Designing a minibinder against the gamma subunit of formate dehydrogenase

A phenylalanine on one of the target's helices marked this site, with leucines, a valine and a tyrosine extending the hydrophobic surface beside it. The target was the gamma subunit of formate dehydrogenase from Actinomycetes, possibly just one domain of it, and the binder was an 80-residue miniprotein. All structures and binding outcomes here were computational predictions, and none came from an assay.

Target sequence: MAGTVPTTESARATTTRELATAGRAQRGPLLPILHAVMAEHGWVSDEDIAVIADVLNLSRADVHGVVSFYHDFRRTPPPAHRVQVCRGEACQAVGAQALYAAAQARFPAGGDVEVGEVFCLGNCALGPSAVLDGTLVGRLTLERLDTAAAGWTA

Starting binder sequence: SNIRTLNFEIPNSDLQYARKIMFEQLEEMGFSVREALILMKAIHAKWMNPKAKEVKLKPTREGDKTIMELIFDADLLLNQ

Predicted starting complex, target first:
Amino acid sequence: MAGTVPTTESARATTTRELATAGRAQRGPLLPILHAVMAEHGWVSDEDIAVIADVLNLSRADVHGVVSFYHDFRRTPPPAHRVQVCRGEACQAVGAQALYAAAQARFPAGGDVEVGEVFCLGNCALGPSAVLDGTLVGRLTLERLDTAAAGWTA
Amino acid sequence: SNIRTLNFEIPNSDLQYARKIMFEQLEEMGFSVREALILMKAIHAKWMNPKAKEVKLKPTREGDKTIMELIFDADLLLNQ
Repeated sequence: MAGTVPTTESARATTTRELATAGRAQRGPLLPILHAVMAEHGWVSDEDIAVIADVLNLSRADVHGVVSFYHDFRRTPPPAHRVQVCRGEACQAVGAQALYAAAQARFPAGGDVEVGEVFCLGNCALGPSAVLDGTLVGRLTLERLDTAAAGWTA
Repeated sequence: SNIRTLNFEIPNSDLQYARKIMFEQLEEMGFSVREALILMKAIHAKWMNPKAKEVKLKPTREGDKTIMELIFDADLLLNQ
């Protein structure tokens, strides 16, 4: 009896294939598909690169090159928590630079908390503002950030 | 000589997306993903260092758009 080897894709790969197939027909499909993968998975895995390359009939090296060139794309899972301090001009006027530096010192690279920057969050009148795990927070101080972070270790 | 000139059209309201828009326009012009990436890296290098000489990049404002003129030696695409 000739057996058929089942084609088994992970649930992740199946979802990525659906996203790539849905975006395939548009002009310049690679960047839109990569953004859809980022929105869905939070990062672009080697498996995702292989699926996208297959759907678009590109080499894996070409897809990887684009993913690496544009800083919008993560190649590793996102950290457990993110602190994104607004560095816009209005927030700098109320101490965002000092807050950003203090956050970086409090949450060094390589830990569970990633410190980054954003610009123009629309909450600058209540600055310094930040996004804590996707939630916009105004009038942030290091003390209030530490209070929020204490809950992250629950 | 193999000098090429390309023109990108970038709405002034979308200048923050210029790098995405130019990549998409390169694909629309028929460049492969590989070729488009080579050109975008050269454009980025020129943005970061105006003295970089791999390409010439000249913006011109025309109404509500910026026309970005890229001038490069086509041999740039062959050395990858």

The binder met the site with two helices. From the second, Leu37, Met40, Lys41 and His44 gathered around that phenylalanine, the target's Phe69, while Val33 and Arg34 lay further along the site. The first helix, including Arg19, Lys20 and Phe23, faced the target's Leu31, Val66 and Tyr70. Each round made replacements in the binder and compared the variant with the running best, initially the starting design.

Round 1 put glutamine in place of Phe23, which lay against target Leu31 and Val66, and leucine in place of His44, which touched target Phe69. The predicted effect was strongly negative, and the variant could not be placed reliably on the target. Losing an aromatic ring from a hydrophobic patch could have been costly, but either replacement might have been responsible.

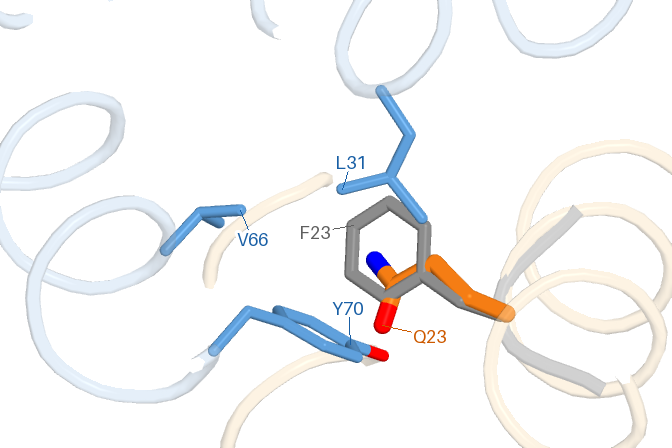
Glutamine in place of Phe23, overlaid on the earlier pose near target Leu31, Val66 and Tyr70, with the old side chain gray, the new one orange and target residues blue. Dashes in these pictures mark polar contacts in a single prediction; a bond that most other predictions lack is treated as absent in the text.

Round 2 tried alanine in place of Glu24, which only grazed target Pro32, and leucine in place of Val33, which rested on target Leu30 and Leu58. The pair had a large negative predicted effect and left no dependable pose. Leucine may have been too long for the space valine filled, although the alanine could not be ruled out.

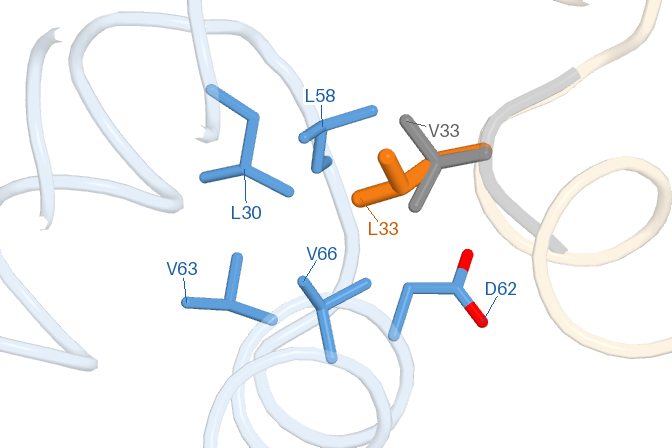
Leucine in place of Val33, overlaid on the earlier pose near target Leu30 and Leu58.

In round 3, histidine went in place of Leu37, which covered target Gly65, Val66 and Phe69, and leucine in place of Met40, another neighbor of Phe69. The predicted effect was sharply negative, with no convincing binding arrangement. A polar ring and a branched chain may have fitted poorly around Phe69, but their contributions were not separated.

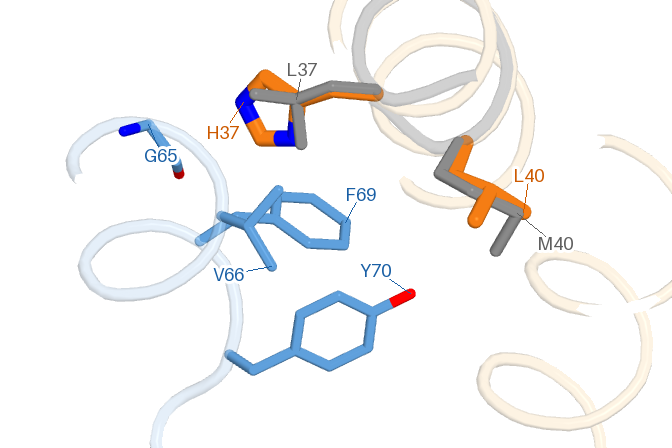
Histidine in place of Leu37 and leucine in place of Met40, overlaid on the earlier pose near target Gly65, Val66 and Phe69.

Round 4 placed isoleucine in place of Val33, between the target's leucines, and tyrosine in place of Arg34, which formed a salt bridge with target Asp62. The predicted effect was heavily negative and the pose became uncertain. Tyrosine could not supply the charge for that bridge, and isoleucine added bulk, so either could have contributed.

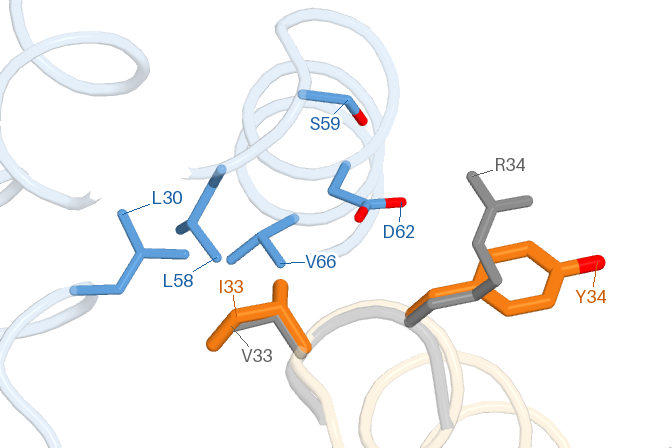
Isoleucine in place of Val33 and tyrosine in place of Arg34, overlaid on the earlier pose near target Leu30, Leu58 and Asp62.

Round 5 tested leucine in place of His44 alone, at the contact with target Phe69. Its predicted effect was strongly negative, again without a reliable pose. Hydrophobicity was apparently not enough here, and histidine's flat shape or polarity may have mattered. Since this replacement sufficed to lose the pose, round 1 said little about position 23.

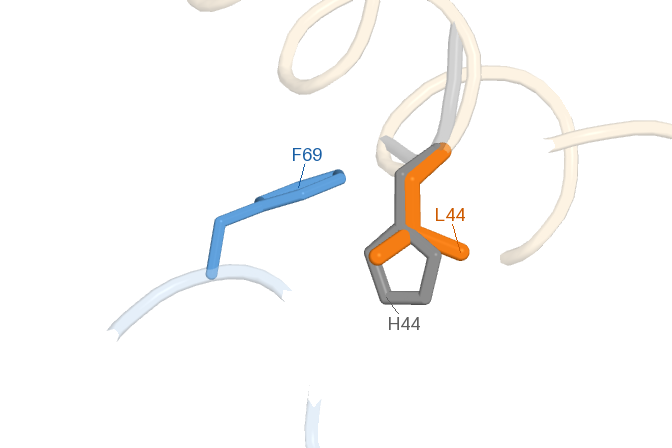
Leucine in place of His44, overlaid on the earlier pose beside target Phe69.

Round 6 introduced arginine in place of Trp47, a second-helix residue with no lasting target contact. The predicted effect was positive, and the variant became the running best. The arginine made no lasting contact either, though the binder's Arg19 now leaned on target Phe69. Any benefit was presumably indirect, and the contacts did not establish its cause.

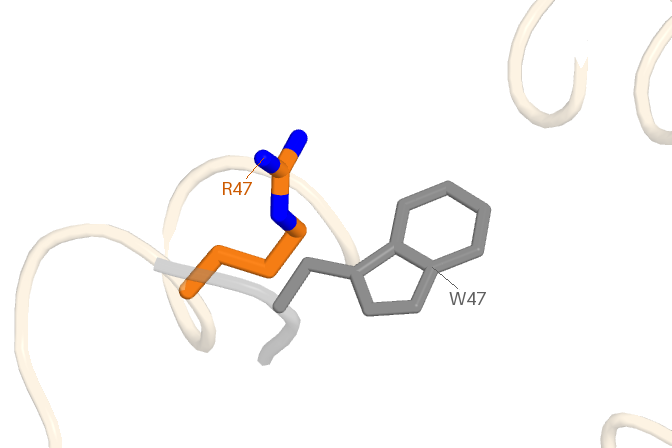
Arginine in place of Trp47, with no target residue close enough to be drawn.

Round 7 used tyrosine in place of Phe23, which in the running best touched target Leu31, Val66 and Tyr70. This had a negative predicted effect. Tyrosine kept those neighbors, but the binder's Arg19 lost a hydrogen bond to the backbone of target Phe69. The added hydroxyl may have been awkward to accommodate in such hydrophobic surroundings.

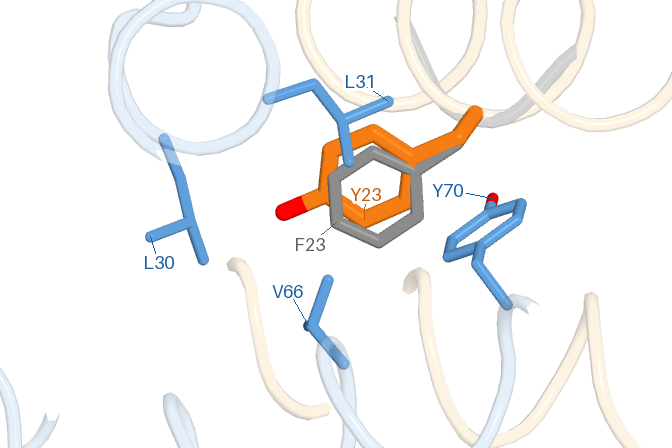
Tyrosine in place of Phe23 among target Leu31, Val66 and Tyr70, with the old binder overlaid on the new pose.

Round 8 combined leucine in place of Arg19 with glutamine in place of Leu37. The arginine had touched and hydrogen-bonded to target Phe69 and Tyr70, while Leu37 covered target Gly65, Val66 and Phe69. The predicted effect was negative. Leu19 lay against target Tyr70 and Phe119 without the earlier hydrogen bonds, and Gln37 bonded to the Gly65 backbone while still touching Val66 and Phe69. The lost bonds or an amide on a hydrophobic surface could each have explained the decline.

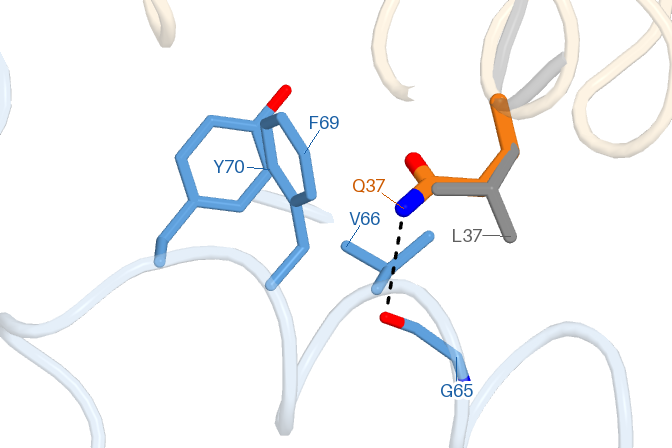
Glutamine in place of Leu37 near target Gly65, Val66 and Phe69, with the old binder overlaid on the new pose.

Round 9 put glutamine in place of both Arg19, beside target Phe69 and Tyr70, and Lys20, which touched target Leu31, His35 and Tyr70 and formed a salt bridge with Asp72. The predicted effect was positive, making this the running best. Gln19 kept only its backbone hydrogen bond to Tyr70. Gln20 stayed against Leu31 and Tyr70 and hydrogen-bonded to His35 and Asp72. A neutral amide may have suited this partly hydrophobic spot better than a charge, though neither replacement was tested alone.

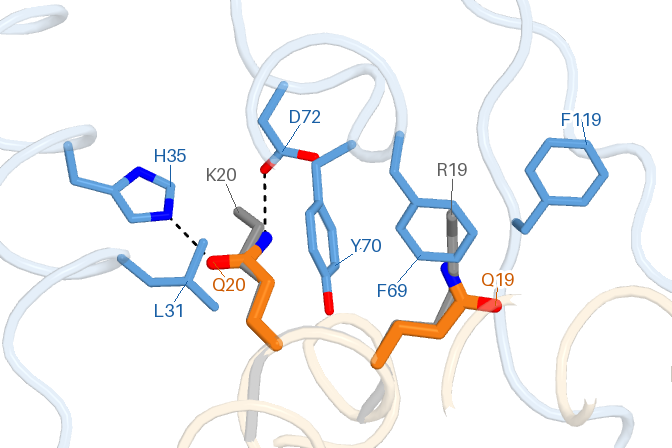
Glutamine in place of Arg19 and Lys20 near target Leu31, His35, Tyr70 and Asp72, with the old binder overlaid on the new pose.

Round 10 tried aspartate in place of Glu27, which lay against Gly28 in a target loop. The predicted effect was negative by a wide margin. Aspartate kept that contact and even gained a hydrogen bond to the Gly28 backbone, so the contacts did not explain the drop. Its shorter reach or weaker preference for helices might have played a part.

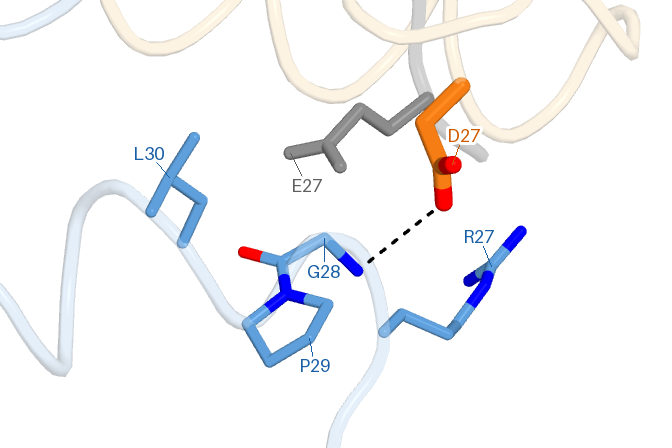
Aspartate in place of Glu27 beside target Arg27, Gly28 and Pro29.

Round 11 brought methionine in place of Gln19, whose backbone bonded to target Tyr70, and methionine in place of Glu24, which only brushed target Leu31 and Pro32. With a positive predicted effect, this variant took over as the running best. Met19 kept the backbone bond and reached target Phe69, while Met24 settled onto Leu31 and Pro32. Flexible nonpolar chains probably covered more of the hydrophobic surface, with the credit belonging to the pair.

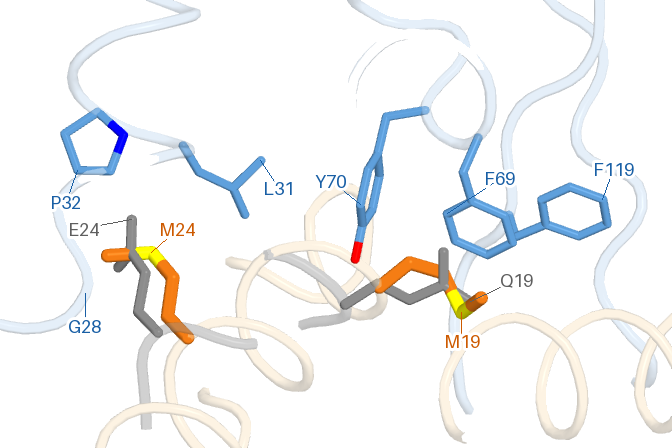
Methionine in place of Gln19 and Glu24 near target Leu31, Pro32, Phe69 and Tyr70.

Round 12 set phenylalanine in place of Leu15, a loop residue skimming target Cys120 and Leu121, and lysine in place of Met48, which had no persistent target contact. The predicted effect was neutral, and the running best stood. Neither new residue engaged the target steadily, and the binder's Phe23 lost touch with target Tyr70. Both positions seemed peripheral.

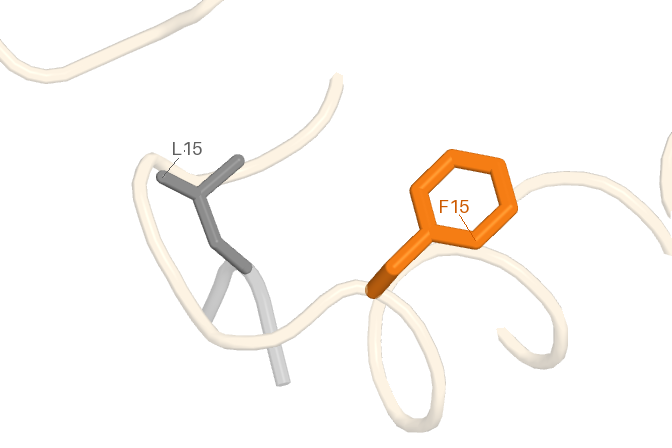
Phenylalanine in place of Leu15, with the old binder overlaid on the new pose and no target residue close enough to be drawn.

Round 13 paired leucine in place of Phe23, which spanned target Leu31, Val66 and Tyr70, with threonine in place of His44, next to target Phe69. The predicted effect came out negative. Leu23 still met Leu31 and Tyr70 but no longer reached Val66, and Thr44 stayed on Phe69. Smaller side chains may have filled the interface less completely at either position.

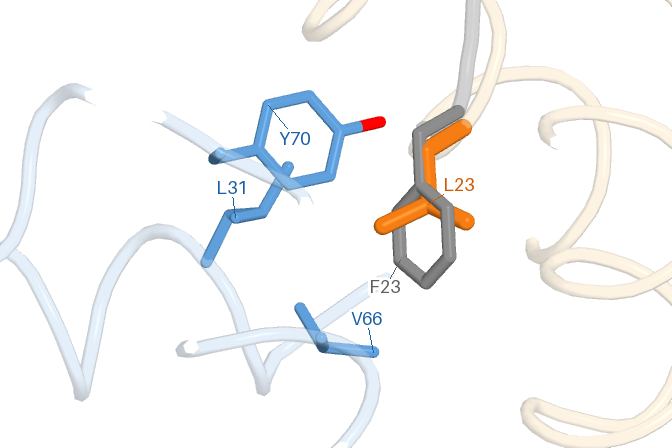
Leucine in place of Phe23 among target Leu31, Val66 and Tyr70.

Round 14 made a single replacement, tyrosine in place of Val33, against target Leu30 and Leu58. A large negative predicted effect followed, with no trustworthy pose. Every larger residue tried here had accompanied a lost pose, suggesting a tight space, although only tyrosine was tested alone.

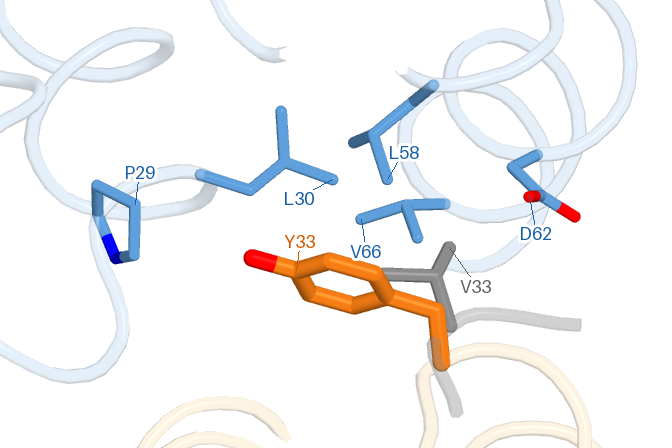
Tyrosine in place of Val33 near target Leu30, Leu58 and Val66.

Round 15 put tyrosine in place of both Gln20, the hydrogen-bond partner of target His35 and Asp72, and Met40, which rested on target Phe69. The predicted effect was strongly negative, and no well-defined complex emerged. Either rigid ring could have crowded a space that a flexible chain had occupied.

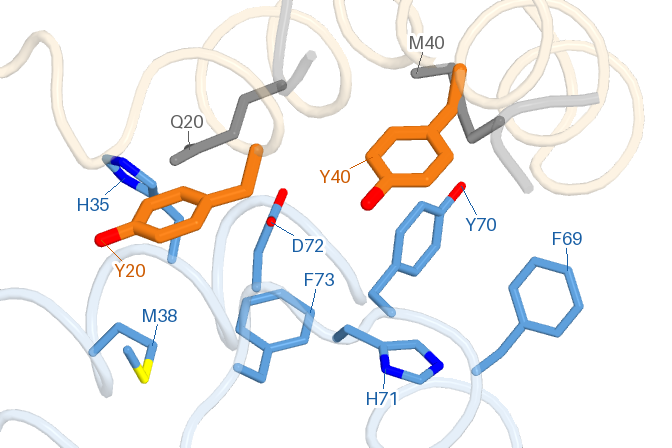
Tyrosine in place of Gln20 and Met40 near target His35, Phe69, Tyr70 and Asp72.

Round 16 tried valine in place of Ala18, a first-helix residue with no regular target contact. The predicted effect was negligible, so the replacement was not kept. Valine also stayed clear of the target, which probably explained the indifference.

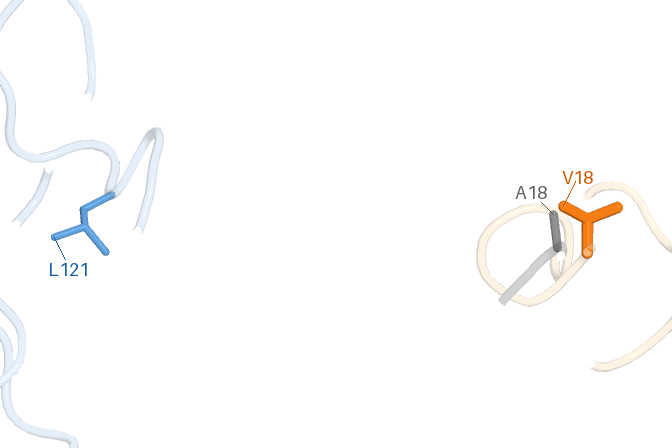
Valine in place of Ala18 near target Leu121.

Round 17 used serine in place of the same Ala18 and leucine in place of Gln20, which touched target Leu31 and Tyr70 and bonded to His35 and Asp72. The predicted effect was essentially neutral, leaving the running best unchanged. Ser18 made no steady contact, while Leu20 gave up the hydrogen bonds and lay against Leu31, His35 and Tyr70. Nonpolar contact may have made up for those bonds.

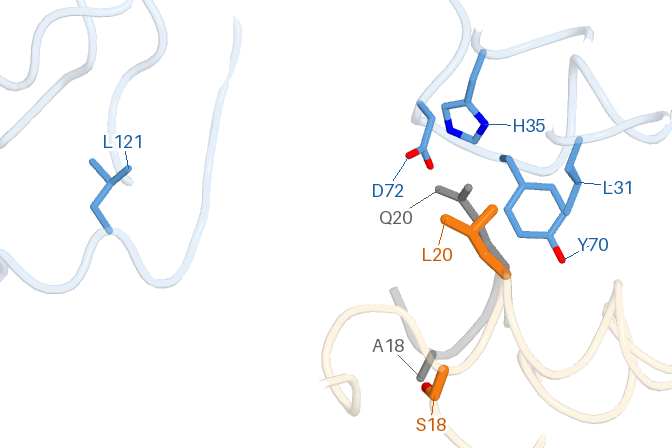
Serine in place of Ala18 and leucine in place of Gln20 near target Leu31, His35, Tyr70 and Leu121.

The best design overall came from round 11. It carried methionine in place of Arg19, glutamine in place of Lys20, methionine in place of Glu24 and arginine in place of Trp47. Its predicted binding was far better than that of the start, and its interface was modelled with confidence.

Final binder sequence: SNIRTLNFEIPNSDLQYAMQIMFMQLEEMGFSVREALILMKAIHAKRMNPKAKEVKLKPTREGDKTIMELIFDADLLLNQ

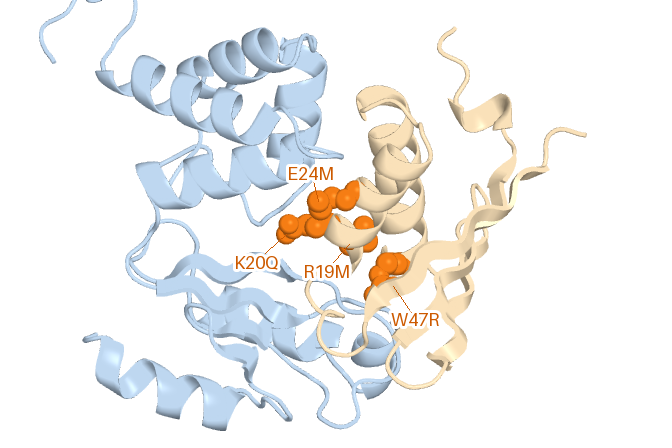
The whole final complex, with the target pale blue, the binder pale orange and the side chains that differ from the start as orange spheres.

For this target, the predictions favored close coverage of the hydrophobic surface from Leu31 to Phe69. On the binder's second helix, that meant Leu37, Met40, Lys41 and His44 around target Phe69, a small valine at 33 against target Leu30 and Leu58, and Arg34 paired with target Asp62. The support for positions 34, 37 and 40 came only from paired replacements, and Lys41 was never varied. On the first helix, the predictions favored phenylalanine at 23, glutamate at 27, methionines together at 19 and 24, and an uncharged glutamine or leucine at 20. Away from the interface, arginine was preferred to tryptophan at 47.

The predictions argued against extra bulk at 33, tyrosine at 23, aspartate at 27 and leucine at 44. Less firmly, they discouraged polar residues at 37, loss of the charge at 34, and tyrosines together at 20 and 40.